User: The target is the putative 6-pyruvoyl tetrahydrobiopterin synthase of Caenorhabditis elegans.

Target sequence: MFRMPIVTMERVDSFSAAHRLHSEKLSDAENKETFGKCNNSNGHGHNYVWKVKLRGEVDPTSGMVYDLAKLKKEMSLVLDTVDHRNLDKDVEFFKTTVSTSENVAIYMFEKLKSVMSNPSVLYKVTIEETPKNIFTYKGC

Starting minibinder: QRKTKLELWFELMELLEALQDQEKKKEYFQKLVKKEKEFARMGLSREEFSRRFRPVLEKLIKEVKALIAEEKANQ

Modelled complex:
């Protein structure tokens, strides 16, 4: 069988969310020491950039690794859970998991994977908390 | 020896990934998201959220497992 080319493709979107960095496993003093200003009880927000990278064989019939319209819709389902929301109050995962950007990346990856028609091509998720603070998760 | 809420959440994600019926996969994802939003609006502590949400996850897990079993029986 002739080998099909492997291509990566990436779709980028964004969302705005509020949160507080707070661990139920730490005392109040430990939380303040660990998270500093991010532990403020009023919370704070970020404009996150979410990058989804897929990697797979180009289908010889369609010429695609994955249908972009389908990916857009699947990403929109996940974005609806976080956009313009408080992560700690509105997202079940963050009720028991500190909403660090590392854990946001894990959440976004796992939620998208669960709804994709072909999750085997999901290569990685990147979350930019700021242009300088960038977090990547590859499922492991 | 009960699974934690987080363990159940990951188990459900794995089951949804494994479900072949794409329409049912999306249906159950939407059911989960709808329940997550409903519970989030209740203003519960993290402990109370976990305690009350566990049965929701267990029910969804049971239903998706049944769908997967039907798929295997029809192979």
């Amino acid at each position: 069988m002739f080998r099909m080319p492997i291509v990566t493709m990436e779709r980028v979107d964004s969302f705005s969310a509020a949160h507080r960095l707070h661990s139920e496993k730490l005392s109040d003093a430990e939380n303040k020491e660990t998270f500093g200003k991010c532990n403020n009880s009023n919370g704070h927000g970020h404009n996150y950039v979410w990058k989804v990278k897929l990697r797979g064989e180009v289908d010889p019939t369609s010429g695609m690794v994955y249908d972009l319209a389908k990916l857009k819709k699947e990403m929109s389902l996940v974005l609806d859970t976080v956009d313009h929301r408080n992560l700690d109050k509105d997202v079940e995962f963050f009720k028991t998991t500190v909403s660090t950007s590392e854990n946001v990346a894990i959440y976004m990856f796992e939620k998208l994977k669960s709804v994709m028609s072909n999750p085997s091509v999901l290569y990685k998720v990147t979350i930019e908390e700021t242009p300088k603070n960038i977090f990547t998760y590859k499922g492991c | 020896q009960r699974k934690t809420k987080l363990e159940l959440w990951f188990e459900l994600m794995e089951l949804l990934e494994a479900l072949q019926d794409q329409e049912k996969k999306k249906e159950y994802f939407q059911k989960l998201v709808k329940k997550e939003k409903e519970f989030a609006r209740m203003g519960l502590s993290r402990e109370e959220f976990s305690r009350r949400f566990r049965p929701v996850l267990e029910k969804l897990i049971k239903e998706v497992k049944a769908l997967i079993a039907e798929e295997k029986a029809n192979q």

Advisor: All structures and outcomes here are computed predictions, untested by experiment.

User: With the starting binder as the template, is binding better with valine in place of Lys26 and tyrosine in place of Phe29, or not?

Advisor: Not better; it is predicted to be about the same, so the template stays. Val26 meets target Leu77, where lysine has no steady contact. Tyr29 keeps the old ring's partners and adds target Thr81, but binder Glu36 loses its salt bridge to target Lys111.

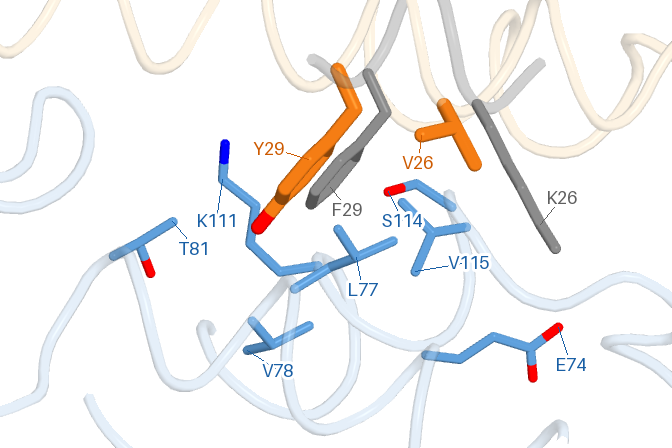
Valine in place of Lys26 and tyrosine in place of Phe29, with old side chains gray, new ones orange and target residues, including Leu77 and Thr81, blue. Each close-up shows one of several predicted models, with close polar atoms joined by dashes; a bond that most other predictions lack is treated as absent in the text.

User: Briefly: isoleucine in place of Lys26, lysine in place of Arg46, and binding?

Advisor: A large predicted improvement, and this mutant becomes the template. Ile26 gains a nonpolar contact with target Leu77. Lys46 trades arginine's hydrogen bond to the backbone of target Lys95 for a salt bridge with target Glu24. Either substitution could be responsible, since they come together.

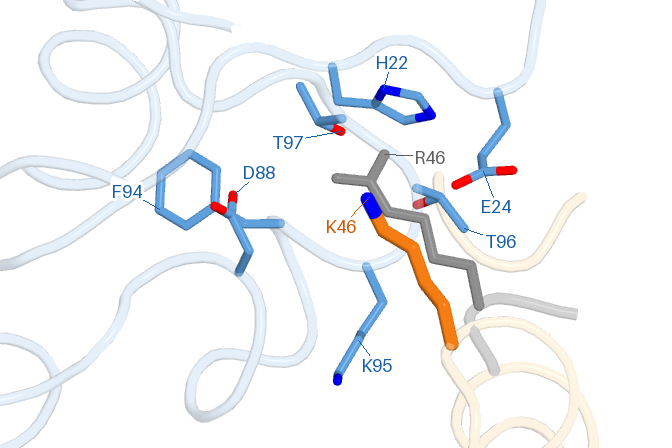
Lysine in place of Arg46, with target Glu24 and Lys95.

User: Are valine in place of Lys37 and methionine in place of Phe53 likely to strengthen binding?

Advisor: No, they are predicted to be neutral, and the template stands. Val37 gives up a salt bridge to target Asp80 but removes a positive charge beside target Arg85, effects that may cancel. Met53 rests against target Glu92 as phenylalanine does.

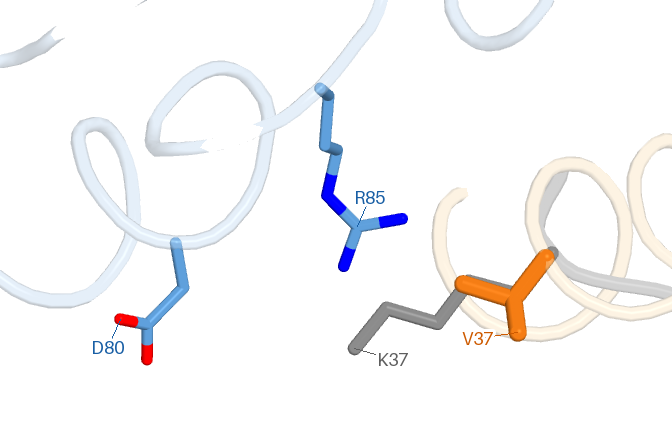
Valine in place of Lys37, with target Asp80 and Arg85.

User: Rate valine in place of Trp9 and tryptophan in place of Phe29 for binding.

Advisor: Very harmful, by prediction. In the template, Trp9 lies against target Phe93, Tyr107, Glu110 and Lys111, and Phe29 against target Leu77, Val78, Thr81, Lys111 and Val115. Valine may be too small and tryptophan too bulky, but the mutant has no reliable pose to show it.

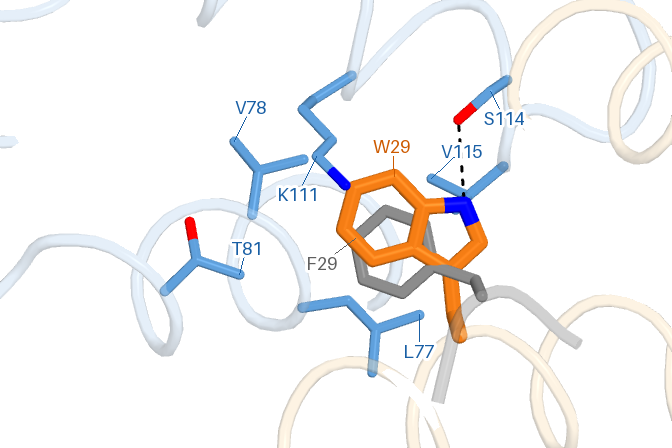
Tryptophan in place of Phe29, with target Leu77, Val78 and Val115.

User: Is binding better with isoleucine in place of Trp9 and lysine in place of Phe53?

Advisor: No, it is predicted to be far worse. The substitutions remove the broad ring against target Phe93 and Tyr107 and the ring against target Glu92. Lost packing is a plausible cause, though the mutant's placement is uncertain.

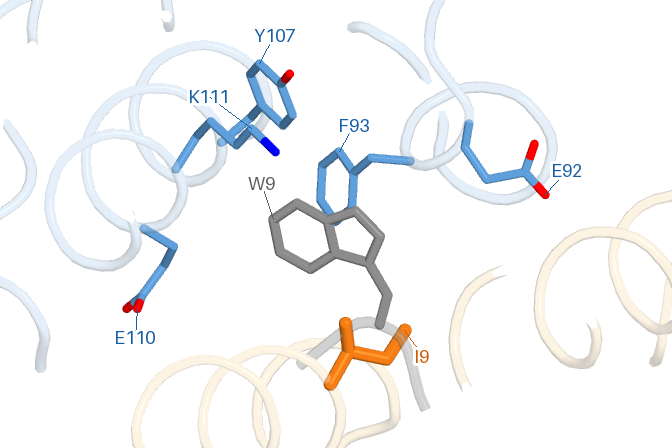
Isoleucine in place of Trp9, with target Phe93 and Tyr107.

User: Briefly: histidine in place of Met13, leucine in place of Lys25, and binding?

Advisor: Severely impaired in the prediction. The template's Met13 touches target Lys111 and Ser114, and its Lys25 donates a hydrogen bond to the backbone of target Met116. Leucine's side chain cannot do that, but without a trustworthy pose the cause stays open.

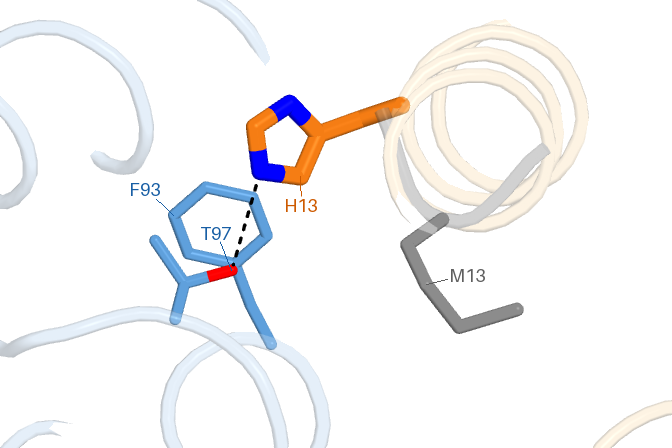
Histidine in place of Met13, with the old binder overlaid on the new pose and target Phe93 and Thr97 drawn.

User: Is tyrosine in place of both Phe10 and Ile26 likely to strengthen binding?

Advisor: No, little change is expected, and the template stays. Tyr26 reaches beyond target Leu77 to Lys73, Glu74 and Val115, hydrogen bonding to Glu74, while Tyr10 loses touch with target Ile106. A wider set of contacts need not make a better design.

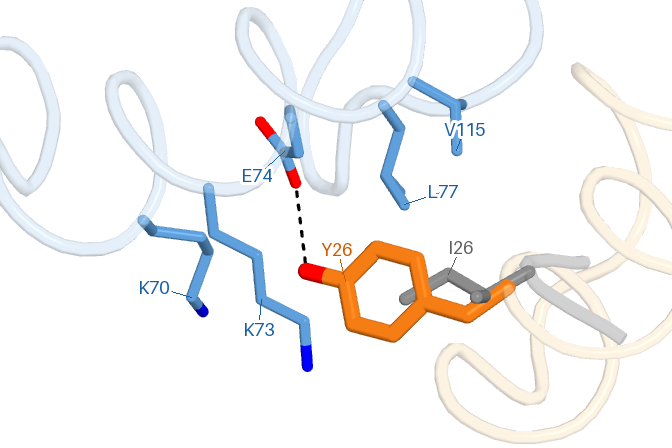
Tyrosine in place of Ile26, with target Lys73, Glu74 and Leu77.

User: Rate serine in place of Leu6 with alanine in place of both Trp9 and Glu17.

Advisor: Very harmful to predicted binding. Ser6 loses leucine's contact with target Phe93, Ala9 holds none of tryptophan's partners, and Ala17 cannot form the salt bridge to target Lys113. Stripping the nonpolar cover from target Phe93 may be the main cost.

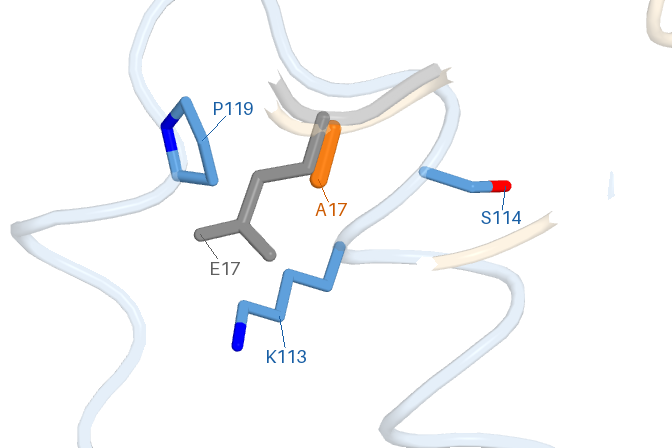
Alanine in place of Glu17, with target Lys113 and Pro119.

User: Is binding better with serine in place of Met13 and glutamate in place of Phe49, or not?

Advisor: Not. It is computed to be much worse. The short Ser13 loses target Lys111 and only grazes Ser114. Glu49 puts a negative charge near target Glu92, where phenylalanine offers an uncharged surface. Lost packing and repulsion may both contribute.

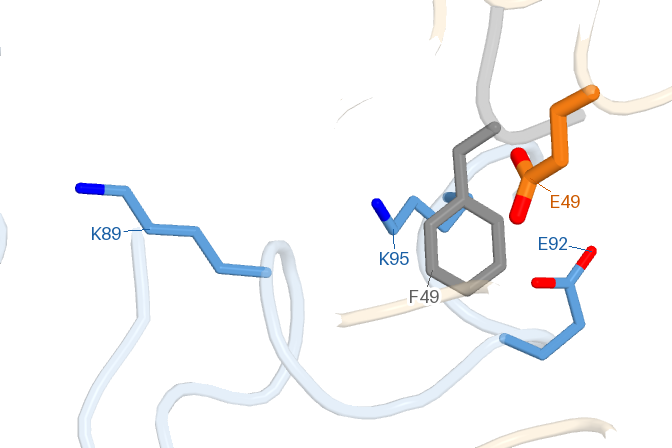
Glutamate in place of Phe49, with target Glu92 and Lys95.

User: Briefly: tyrosine in place of both Phe10 and Phe49, and binding?

Advisor: A slight predicted improvement, so both enter the template. Tyr10 keeps target Phe93 and Glu110 but loses Ile106; Tyr49 keeps target Lys95 but loses Glu92. Hydroxyl groups may suit these charged surroundings, though the contacts do not explain the gain.

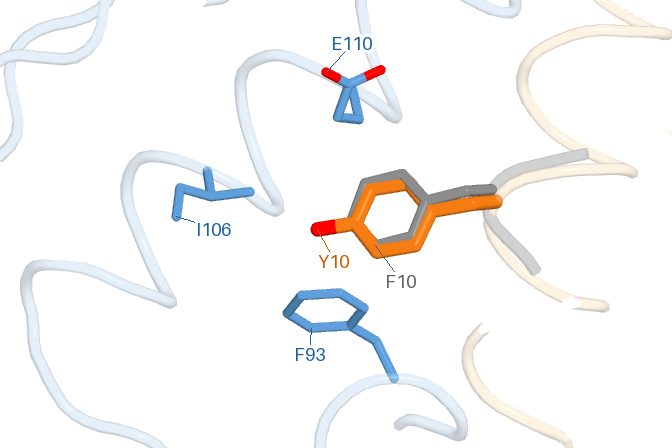
Tyrosine in place of Phe10, with target Phe93, Ile106 and Glu110.

User: Are phenylalanine in place of both Trp9 and Tyr10 and threonine in place of Lys25 likely to strengthen binding?

Advisor: No, they are predicted to weaken it greatly, leaving no dependable pose. Phe10 serves in earlier templates, so suspicion falls on the smaller ring at binder position 9 and on threonine, probably too short to reach the backbone of target Met116.

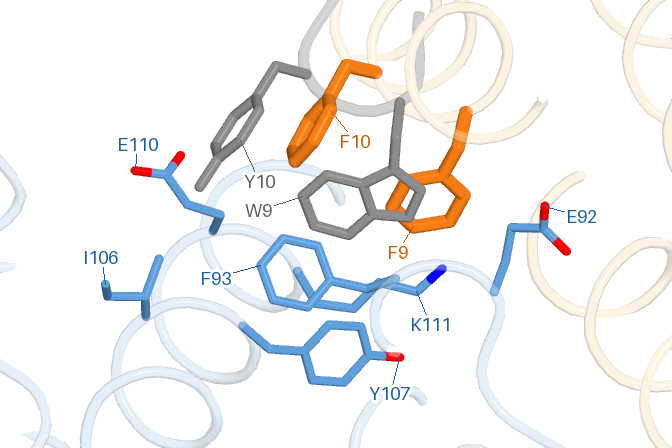
Phenylalanine in place of Trp9 and Tyr10, with target Phe93, Tyr107 and Glu110.

User: Rate isoleucine in place of Trp9 and arginine in place of Leu57.

Advisor: Harmful, the predictions suggest. Ile9 touches target Glu92 and Phe93 but misses Tyr107, Glu110 and Lys111. Arg57 adds a salt bridge to target Glu92 while binder Lys5 loses its own, so there is apparently little to offset the missing ring.

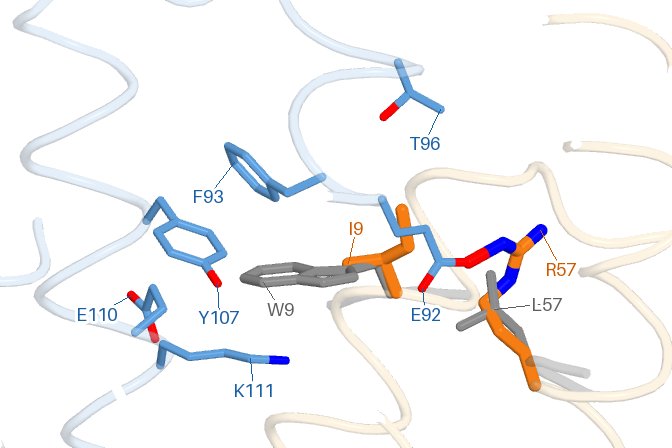
Isoleucine in place of Trp9 and arginine in place of Leu57, with target Glu92 and Phe93.

User: Is binding better with alanine in place of Glu17, phenylalanine in place of Leu32 and methionine in place of Leu57?

Advisor: Slightly better, yes, as modelled, and all three join the template. Phe32 settles against target Glu92, whereas leucine only brushes target Lys111, and Met57 keeps its position's contact with Glu92. Ala17 still touches target Lys113 but loses the salt bridge and target Pro119. The new ring's packing may outweigh that loss.

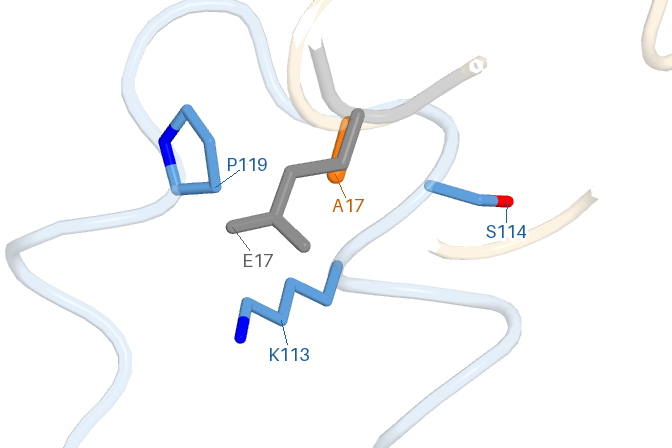
Alanine in place of Glu17, with target Lys113, Ser114 and Pro119.

User: Briefly: phenylalanine in place of Tyr10, methionine in place of Phe53, and binding?

Advisor: No clear predicted effect, so the template holds. Phe10 regains target Ile106, and Met53 takes over the contact with target Glu92. Both positions seem to tolerate side chains of similar bulk.

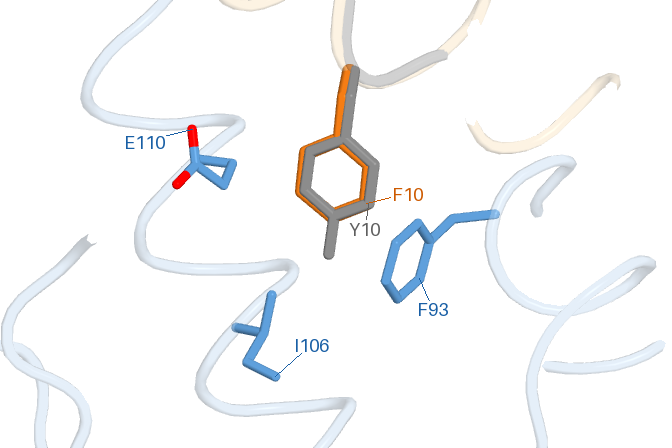
Phenylalanine in place of Tyr10, with target Phe93 and Ile106.

User: Are tryptophan in place of Ile26, lysine in place of Phe32 and arginine in place of Lys46 likely to strengthen binding?

Advisor: No, far weaker binding is predicted. In the template these positions meet target Leu77, Glu92 and Glu24, respectively. The mutant cannot be placed with confidence, so contacts cannot tell whether added bulk, added charge or the return to arginine matters most.

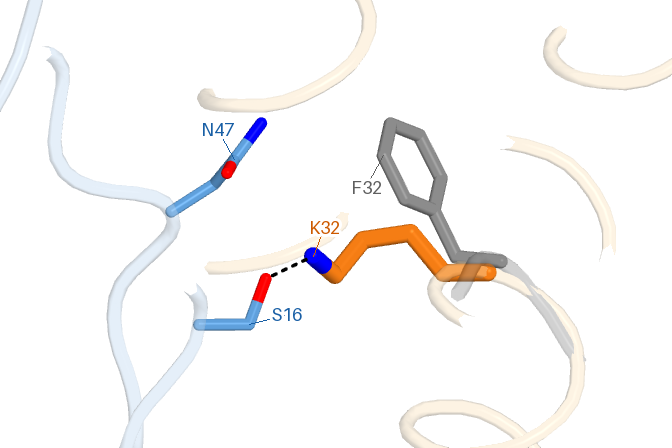
Lysine in place of Phe32, with the old binder overlaid on the new pose and target Ser16 and Asn47 drawn.

User: Rate isoleucine in place of Trp9 and histidine in place of Phe29.

Advisor: Very harmful to computed binding, with no convincing pose. Besides losing tryptophan's broad contact, the mutant offers a smaller, more polar ring to target Leu77, Val78 and Val115, probably a poor match for that greasy patch.

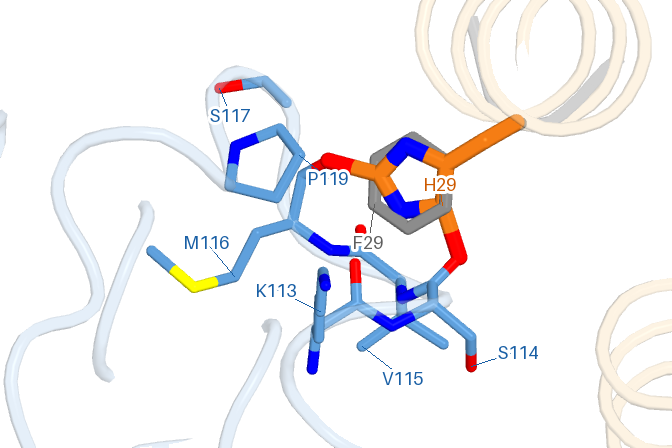
Histidine in place of Phe29, with the old binder overlaid on the new pose and target Ser114 and Val115 drawn.

User: Is binding better with histidine in place of Val33 and asparagine in place of Lys46, or not?

Advisor: Not better; it is essentially unchanged in the prediction, and the template stays. His33 touches target Thr81 as valine does. Asn46 exchanges the salt bridge with target Glu24 for a hydrogen bond to target Lys95, suggesting that the bridge is replaceable.

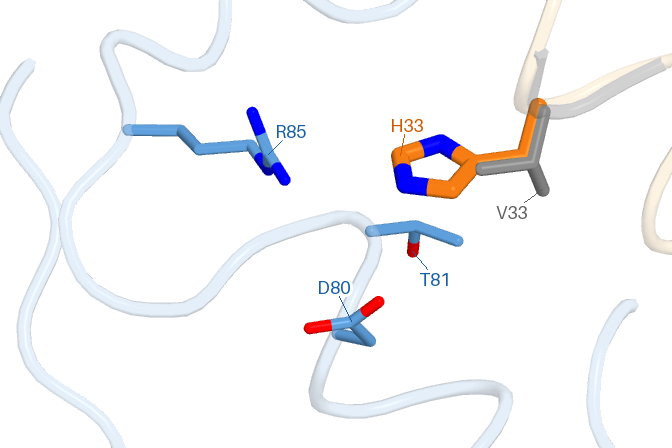
Histidine in place of Val33, with target Asp80, Thr81 and Arg85.

User: Briefly: aspartate in place of Val33, methionine in place of Phe53, and binding?

Advisor: No appreciable effect is predicted, and neither is kept. Asp33 retains target Thr81 and Met53 retains target Glu92. Binder Lys37 swaps its salt bridge with target Asp80 for a hydrogen bond to that residue's backbone, so this polar region appears adaptable.

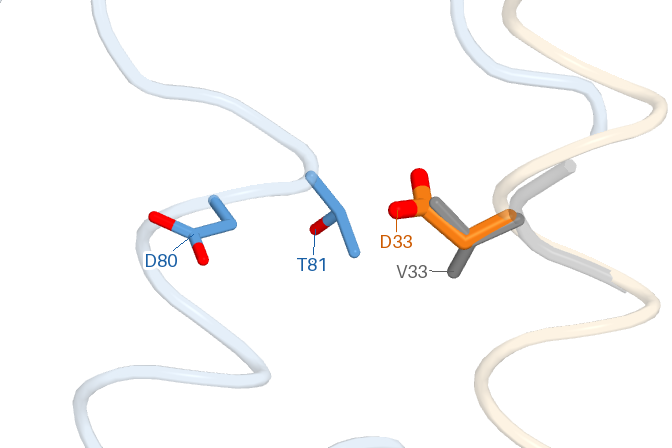
Aspartate in place of Val33, with target Asp80 and Thr81.

User: Which design ranks best overall, and what does this target want from a binder?

Advisor: The last template, which carries Tyr10, Ala17, Ile26, Phe32, Lys46, Tyr49 and Met57. It is predicted to bind far better than the start, with a confidently modelled interface.

Its sequence: QRKTKLELWYELMELLAALQDQEKKIEYFQKFVKKEKEFARMGLSKEEYSRRFRPVMEKLIKEVKALIAEEKANQ

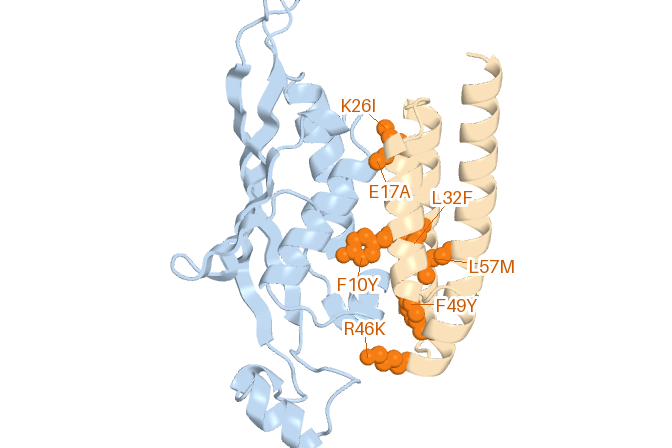
The final complex, with the target pale blue, the binder pale orange and side chains that differ from the start as orange spheres.

Above all, the predictions favor keeping binder Trp9 against target Phe93, Tyr107, Glu110 and Lys111. Every mutant replacing it fares worse, although each carries other substitutions too. They also favor phenylalanine or tyrosine at binder position 29, over target Leu77 and Val115. On similarly mixed evidence, they favor the long binder side chains Met13, against target Lys111 and Ser114, and Lys25, reaching the backbone of target Met116.

The largest predicted gain pairs nonpolar Ile26 at target Leu77 with Lys46 at target Glu24. Smaller gains come with tyrosines at binder positions 10 and 49, and with Ala17 alongside Phe32 and Met57, the latter two laying uncharged bulk against target Glu92. Binder positions 33, 37 and 53 tolerate the alternatives tried.

The predictions disfavor combinations that shrink binder residues 9, 13 or 25, put tryptophan or histidine at 29, bring an acid at 49 close to target Glu92, or unite Trp26, Lys32 and Arg46 in the binder.